A histidine in a helix of CbiX, a cobalamin biosynthesis protein from Comamonadaceae, is the landmark of this binding site: in the starting antibody Fv, two phenylalanines and a glutamate gather around it. Each candidate below alters the best design so far, called the template, and is compared with it. Every structure and effect here is predicted, and none comes from a binding measurement.

Target sequence: MNPSFDSGTGVVLFAHGSRDPLWRLPIDAVAERMKATYPELPVAVAFLELTQPDLPSTIEQMMKQGLSHVRIVPMFLGVGRHAREDLPEIVHGLSEAYPQMRFELLPAMGEHPAMTSLMARIAAGHENPAIDI

Starting Fv: VH: QVQLVQSGAEVKKPGASVKVSCKASGYVFPVYKMEWVRQAPRQGLEWMGEIKLHNGKARLNQKFKDRVTMTRDTSTSTVYMELSSLRSEDTAVYYCARSFYLIAMDYWGQGTLVTVSS VL: DIVMTQTPLSLSVTPGQPASISCRSSQSLLESDGDIFLYWYLHKPGQPPQLLIYEASNRASGVPDRFSGSGSGTDFTLKISRVEAEDVGVYYCMQGFEYPLTFGGGTKVEIK

The predicted pose of the binder on its target:
């Protein structure tokens, strides 16, 4: 099943960066799967620190593509108090800097019930389960 | 390149006020916070407060109570810190430094010496 | 307020030898998501402070790999595997866990 979004909507997978160039590979794999599965939905990867591109430069690139709505997906297992307080402030800053854009900050990916179920099945030994949407 | 450029040194008398500016360039100003940190002679670093650049709301160190005001001007990408009712112990170098979530104070201004003497 | 206690107050180190600085917080700096709000800064003479380590153990951009941070909870350590002349200055730990943000008292590192 394909999700239904306005034609001006894109997705940013927002992750921690690392000096290790292999760190990003799992995040990139999600982006590549999205491109294959949802070809009409632009997706980009942006990093909090240490790795390019950063979030503002990614947003500027999406504006150049004609997008007007961005869903920001924190690629975190979970969030503590500081993340819950600070991430919304970052998104407010983006809205101030790019007033023609609308931003939606999603909950951390690891907190989604579907992700909890998948992680539990893999941890229990169901490596590479046949999981389709 | 990220730059934070502060206003020049100031000499003030006790009871006066000082307003230090910090002009930012090389990054998307409203996405960040700005910290103010001072260092008195032969002392350590002391956090004075921070300001969220998208809305201008500040969180101040209670030590300074209502003597400190922090403002910003997004059109010029400039942050201001004003310290009033100056005392001789307010003689210090004042720094601005930016923060972004987990990355606290990664770039610093060059510092502004404020001397309070009669 | 969270009190940050650094030891020692000063170090005199032969070039090429290791150095170790301790920082202790009056309460845990560990967040429920695993983030650790402990930072290290170097204040060299005539320069503004510079960020060395964020989140207890991550080197900031451009920081040489001879610098390493470790610790969790309340006890933290900054190590310099081989001290060089450019490492001279005052080192500060800082906590970002709770307002007000607070620094340790500093550790002066000198070459002997």
């Amino acid at each position: 099943m394909n999700p239904s979004f306005d034609s001006g909507t894109g997705v940013v997978l927002f992750a921690h960066g690392s000096r290790d160039p292999l760190w990003r590979l799992p995040i990139d794999a999600v982006a590549e799967r999205m491109k294959a599965t949802y070809p009409e939905l632009p997706v980009a990867v942006a990093f909090l620190e240490l790795t390019q591109p950063d979030l503002p430069s990614t947003i500027e690139q999406m504006m150049k593509q004609g997008l007007s709505h961005v869903r920001i997906v924190p690629m975190f297992l979970g969030v503590g108090r500081h993340a819950r307080e600070d991430l919304p402030e970052i998104v407010h800053g983006l809205s101030e800097a790019y007033p023609q854009m609308r931003f939606e900050l999603l909950p951390a990916m690891g907190e989604h019930p579907a992700m909890t179920s998948l992680m539990a099945r893999i941890a229990a030994g169901h490596e590479n389960p046949a999981i389709d949407i | 390149q990220v730059q934070l450029v502060q206003s020049g040194a100031e000499v003030k008398k006790p009871g006066a006020s000082v307003k230090v500016s910090c002009k930012a360039s090389g990054y998307v100003f409203p996405v960040y916070k700005m910290e103010w940190v001072r260092q008195a002679p032969r002392q350590g670093l002391e956090w004075m407060g921070e300001i969220k650049l998208h809305n201008g709301k500040a969180r101040l160190n209670q030590k300074f109570k209502d003597r400190v005001t922090m403002t910003r001007d997004t059109s010029t990408s400039t942050v201001y810190m004003e310290l009033s009712s100056l005392r001789s112990e307010d003689t210090a170098v004042y720094y601005c430094a930016r923060s972004f979530y987990l990355i606290a104070m990664d770039y610093w201004g060059q510092g502004t010496l404020v001397t309070v003497s009669s | 307020d969270i009190v940050m206690t650094q030891t020692p107050l000063s170090l005199s180190v032969t070039p090429g030898q290791p150095a170790s600085i301790s920082c202790r917080s009056s309460q845990s700096l560990l967040e429920s998501d695993g983030d650790i709000f402990l930072y290290w800064y170097l204040h060299k003479p005539g320069q503004p402070p510079q960020l060395l380590i964020y989140e207890a153990s991550n080197r900031a951009s451009g920081v040489p790999d001879r610098f390493s941070g470790s610790g969790s909870g309340t006890d933290f350590t900054l190590k310099i595997s081989r001290v060089e002349a450019e490492d001279v200055g005052v080192y500060y730990c800082m906590q970002g866990f709770e307002y007000p943000l607070t620094f340790g008292g500093g550790t002066k590192v000198e070459i002997k």

The prefixes H: and L: mark the antibody's heavy and light chains, and residues without a prefix belong to the target. Numbering runs sequentially along each chain.

## Leucine in CDR-H1

Problem: What does H:P30->L do beside a target helix?

Solution: It gives a predicted loss, so the template stays. Proline rests against G93, E96 and A97, whereas leucine misses G93. New contacts elsewhere, including a salt bridge from L:E98 to R81, do not compensate. The compact ring probably fits better over the shallow surface that a glycine leaves.

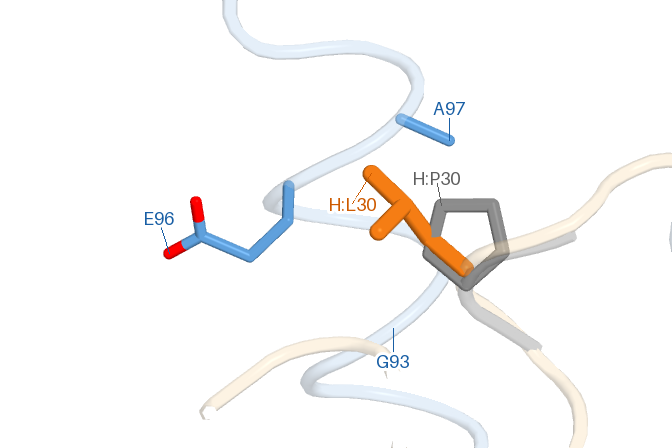
H:P30->L near G93, E96 and A97, with the old side chain gray, the new one orange and target residues blue. Throughout, dashed lines are the polar contacts of just the one model drawn; only those that persist from model to model count as bonds in the text.

## Three aromatic positions

Problem: How does H:Y101->F + L:Y54->K + L:F97->V fare?

Solution: This candidate is a poorer predicted binder. H:F101 adds F76 and I90 to the tyrosine's contacts, and L:V97 still touches H82. However, L:K54 loses the tyrosine's hydrogen bond to E49 without forming a salt bridge, and L:E31 gives up part of its hold on G80 to H82. These losses may outweigh the added packing, but no single substitution can be blamed.

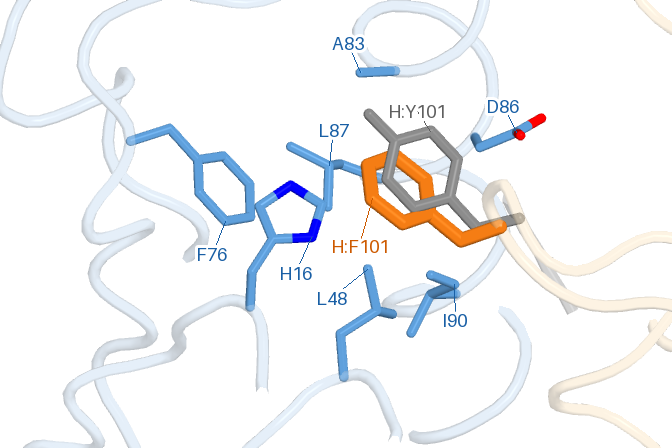
H:Y101->F among target residues including L48, F76, L87 and I90.

## Glutamine, tyrosine and arginine

Problem: What follows from H:P30->Q + L:R59->Y + L:E98->R?

Solution: The result is a large predicted loss, with no reliable placement of the antibody. The substitutions remove the proline at G93 and a positive charge near R19, while putting a positive charge at a position that grazes R81. Repulsion there is plausible but unproven.

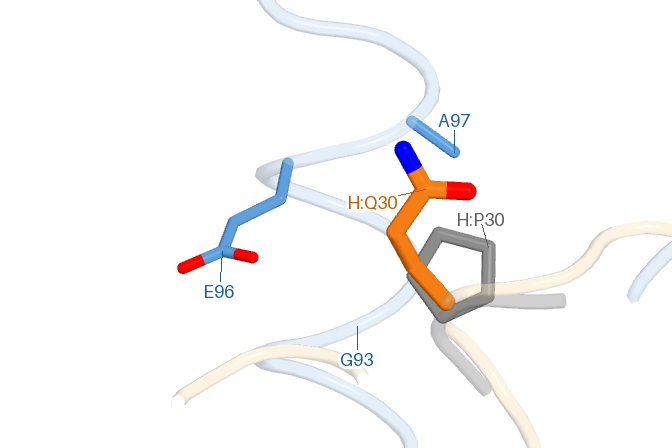
H:P30->Q with G93, E96 and A97.

## Histidine, serine and glutamate

Problem: Does H:K33->H + L:F37->S + L:A60->E suit the site?

Solution: It is computed to be strongly unfavorable. In the template, H:K33 brushes D86, L:F37 lies against H82, and the backbone of L:A60 hydrogen-bonds to R19. Losing the ring beside H82 could matter, but the new complex is too uncertain to tell.

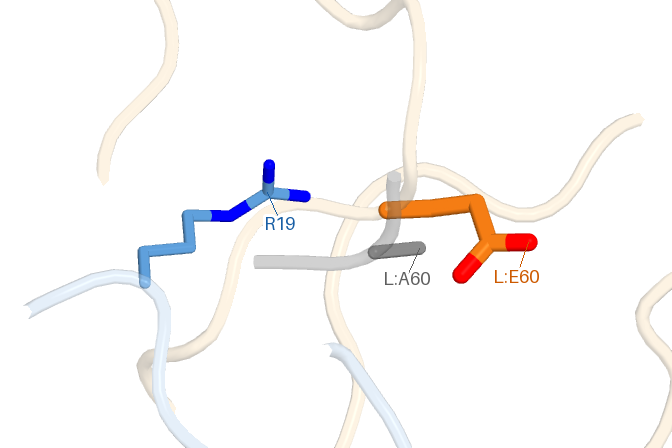
L:A60->E beside R19.

## Valine in CDR-L2

Problem: What is the effect of L:A60->V?

Solution: It is predicted to be harmless but no real help, and the template keeps alanine. Both residues hydrogen-bond to R19 through the backbone, and valine's extra carbons find no steady partner.

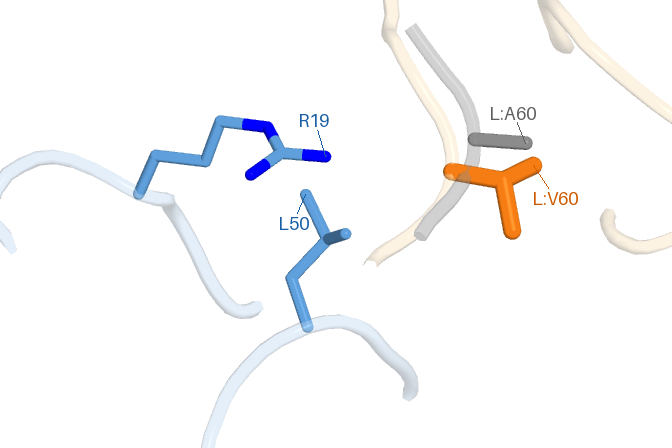
L:A60->V with R19 and L50.

## Alanine in CDR-L3

Problem: How does the interface respond to L:F97->A?

Solution: The candidate is predicted to bind far more weakly, and its position on the target becomes uncertain. Phenylalanine leans on H82 while its backbone hydrogen-bonds to R81 and H82. Valine preserves these contacts in the earlier combination, which suggests that some side-chain bulk is needed to seat this backbone.

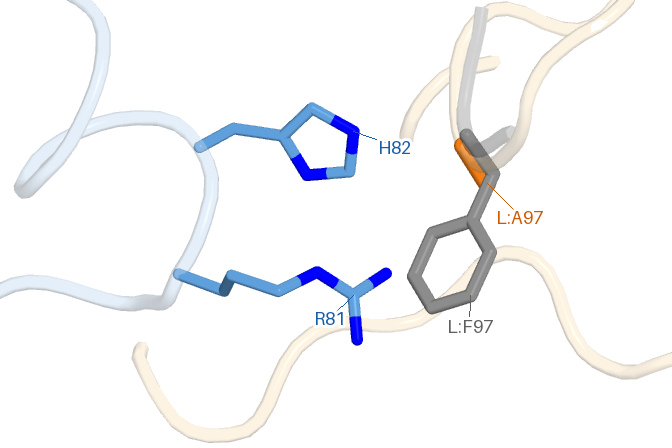
L:F97->A next to R81 and H82.

## Tyrosine, arginine and histidine

Problem: Where does H:F100->Y + L:F37->R + L:R59->H stand against the template?

Solution: It is computed to be unfavorable. H:Y100 still meets L48 and I90, and L:R37 still meets H82. L:H59 touches R19, while the backbone hydrogen bond to that residue passes to L:V63. Meanwhile, L:E31 loses its hydrogen bonds to the backbone of R81 and H82. The new arginine may distract that glutamate, though its effect is not isolated.

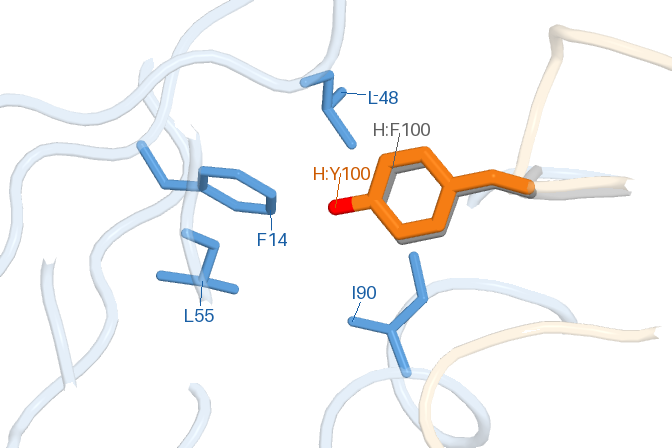
H:F100->Y amid F14, L48, L55 and I90.

## Tryptophan in CDR-L2

Problem: What happens with L:A60->W?

Solution: It brings a predicted gain and becomes the template. Tryptophan keeps the backbone hydrogen bond to R19 and also reaches L50, as neither alanine nor valine does. Covering that hydrophobic side chain probably explains the benefit. Elsewhere, H:V28 picks up Y98 and H:I103 picks up L48.

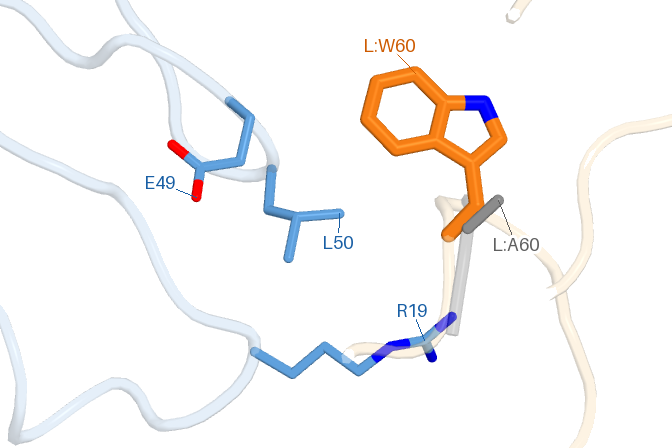
L:A60->W with R19, E49 and L50.

## Rings in the light chain

Problem: How does L:S32->Y + L:D33->F + L:W60->Y compare?

Solution: It is a much poorer predicted binder, with no dependable bound arrangement. In the template, L:S32 skims G80, while L:D33 nestles against V79 and G80 and hydrogen-bonds to the G80 backbone. Phenylalanine's side chain cannot make that bond, and adjacent rings may crowd the loop. Any cost of replacing L:W60 cannot be separated out.

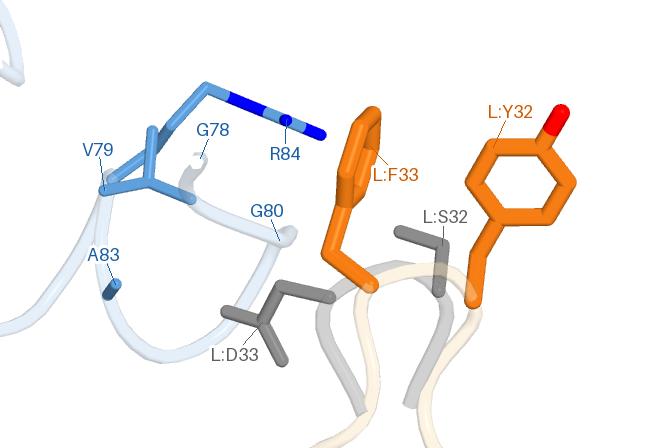
L:D33->F + L:S32->Y laid onto the earlier design's pose, near G78, V79, G80, A83 and R84.

## Threonine in CDR-H2

Problem: What comes of H:L53->T?

Solution: This substitution is predicted to be helpful and joins L:W60 in the template. Neither leucine nor threonine makes lasting contact with the target, so the contacts do not explain the result.

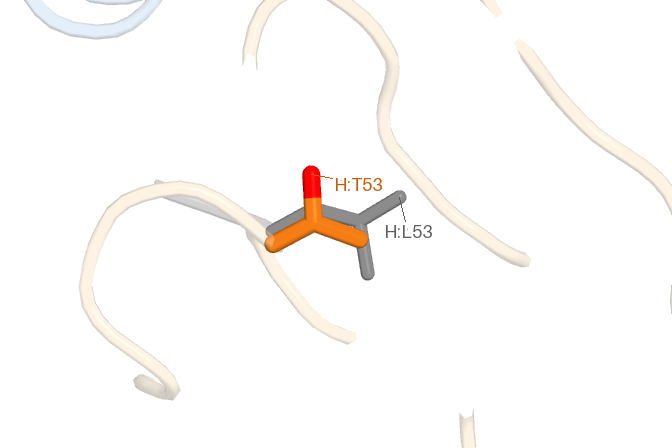
H:L53->T, with no target residue close enough to draw.

## Asparagine in CDR-H3

Problem: What does H:Y101->N change?

Solution: It causes a large predicted loss. Tyrosine spans L48, H82, A83, D86 and L87, but asparagine reaches only D86. H:I103 also slips off L48, and L:E31 no longer rests against R81. Because phenylalanine keeps broad contact here in an earlier candidate, the ring appears to be what fills this largely hydrophobic space.

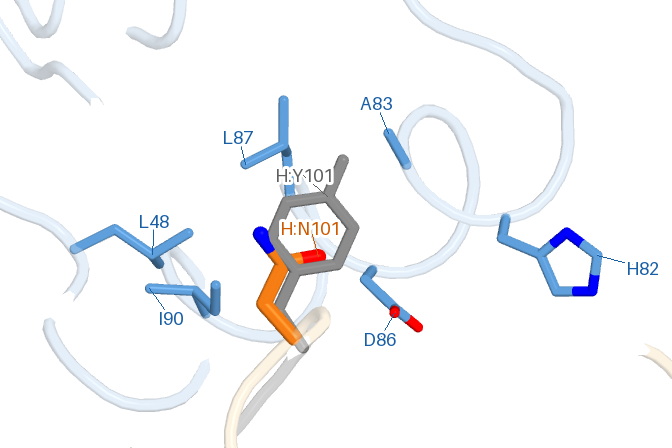
H:Y101->N among L48, H82, A83, D86, L87 and I90.

## Two leucines and a histidine

Problem: Which way does H:I103->L + L:E31->H + L:F37->L move the prediction?

Solution: The combination is predicted to be very harmful. H:L103 keeps E49 but loses L48, and L:H31 touches R81 without the glutamate's hydrogen bonds to H82 and the R81 backbone. L:L37 still meets H82, yet L:F97 lets go of it. The loosened network around H82 is a likely cause, and a new salt bridge from L:D65 to R19 does not offset it.

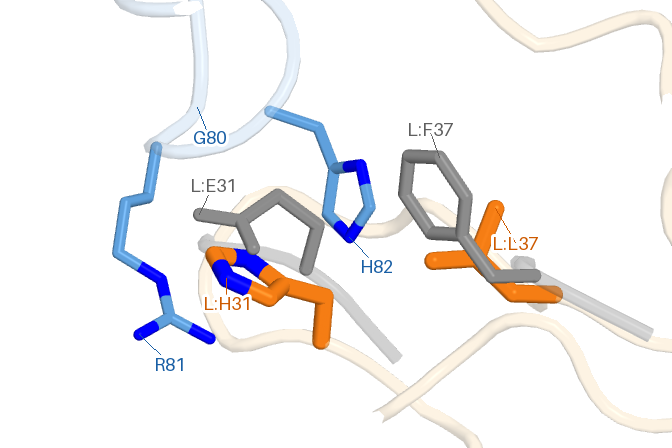
L:E31->H + L:F37->L beside G80, R81 and H82.

## Serine, lysine and tyrosine

Problem: What is the outcome of H:P30->S + H:H54->K + L:S61->Y?

Solution: Much weaker binding is predicted, and the new contacts cannot be trusted. In the template, H:H54 hydrogen-bonds to E89 and lies along H92, G93 and E96, sharing that helix with H:P30. L:S61 only grazes R19 and L50. Changing both helix contacts at once may be the trouble.

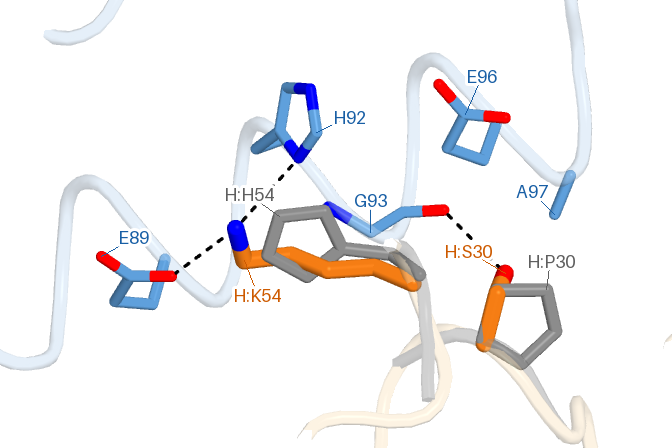
H:H54->K + H:P30->S with E89, H92, G93, E96 and A97.

## Threonine, leucine and histidine

Problem: How does H:V28->T + H:F100->L + L:D35->H perform?

Solution: It is predicted to bind more tightly and becomes the template. H:T28 keeps valine's contact with P56 and adds a hydrogen bond to Y98, while H:L100 covers L48 and I90 as phenylalanine does. L:H35 reaches H16, where aspartate has no steady partner. Elsewhere, H:L102 gains L48 and L:D65 forms a salt bridge with R19, although H:V31 loses P56 and H:I103 loses L48. The credit belongs to the substitutions as a group.

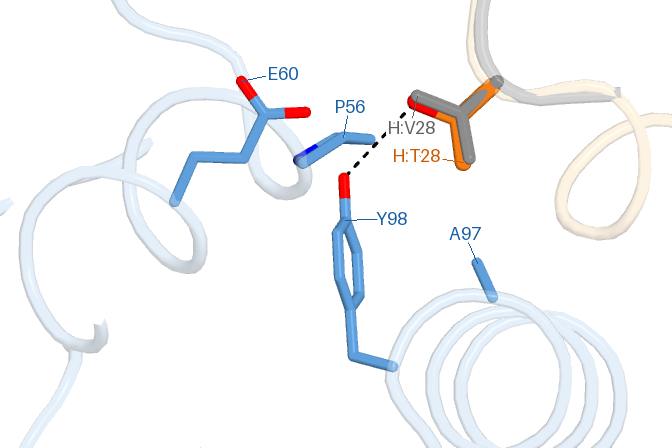
H:V28->T with P56, E60, A97 and Y98.

## What the predictions favor

The best design carries L:A60->W + H:L53->T + H:V28->T + H:F100->L + L:D35->H. It is a far better predicted binder than the start, with a confidently modelled interface.

Its sequence: VH: QVQLVQSGAEVKKPGASVKVSCKASGYTFPVYKMEWVRQAPRQGLEWMGEIKTHNGKARLNQKFKDRVTMTRDTSTSTVYMELSSLRSEDTAVYYCARSLYLIAMDYWGQGTLVTVSS VL: DIVMTQTPLSLSVTPGQPASISCRSSQSLLESDGHIFLYWYLHKPGQPPQLLIYEASNRWSGVPDRFSGSGSGTDFTLKISRVEAEDVGVYYCMQGFEYPLTFGGGTKVEIK

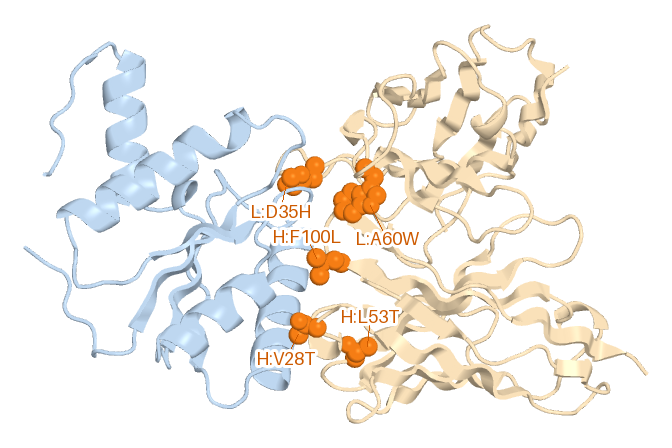
The whole final complex, with the target pale blue, the binder pale orange and side chains that differ from the start as orange spheres.

The predictions favor a ring at H:101, between L48 and the helix bearing L87, and hydrophobic bulk at L:97 against H82. Leucine is enough at H:100 in the best combination. Around G80 to H82, the favored designs keep the hydrogen-bonding acids L:E31 and L:D33 and the ring of L:F37, though that evidence comes from grouped substitutions.

Along E89 to A97, they retain compact H:P30, with H:K52 and H:H54 as polar partners for E89. Near E49 and L50, they pair the hydrogen bond of L:Y54 with a large aromatic, L:W60. Threonine is preferred at H:53 for reasons unknown, and H:T28 and L:H35 extend the modelled interface to Y98 and H16.

The clearest things to avoid are small side chains in place of H:Y101 or L:F97, and leucine at H:30. More tentatively, the predictions argue against bulky rings beside G80 and against substitutions that cost hydrogen bonds to R81 and H82.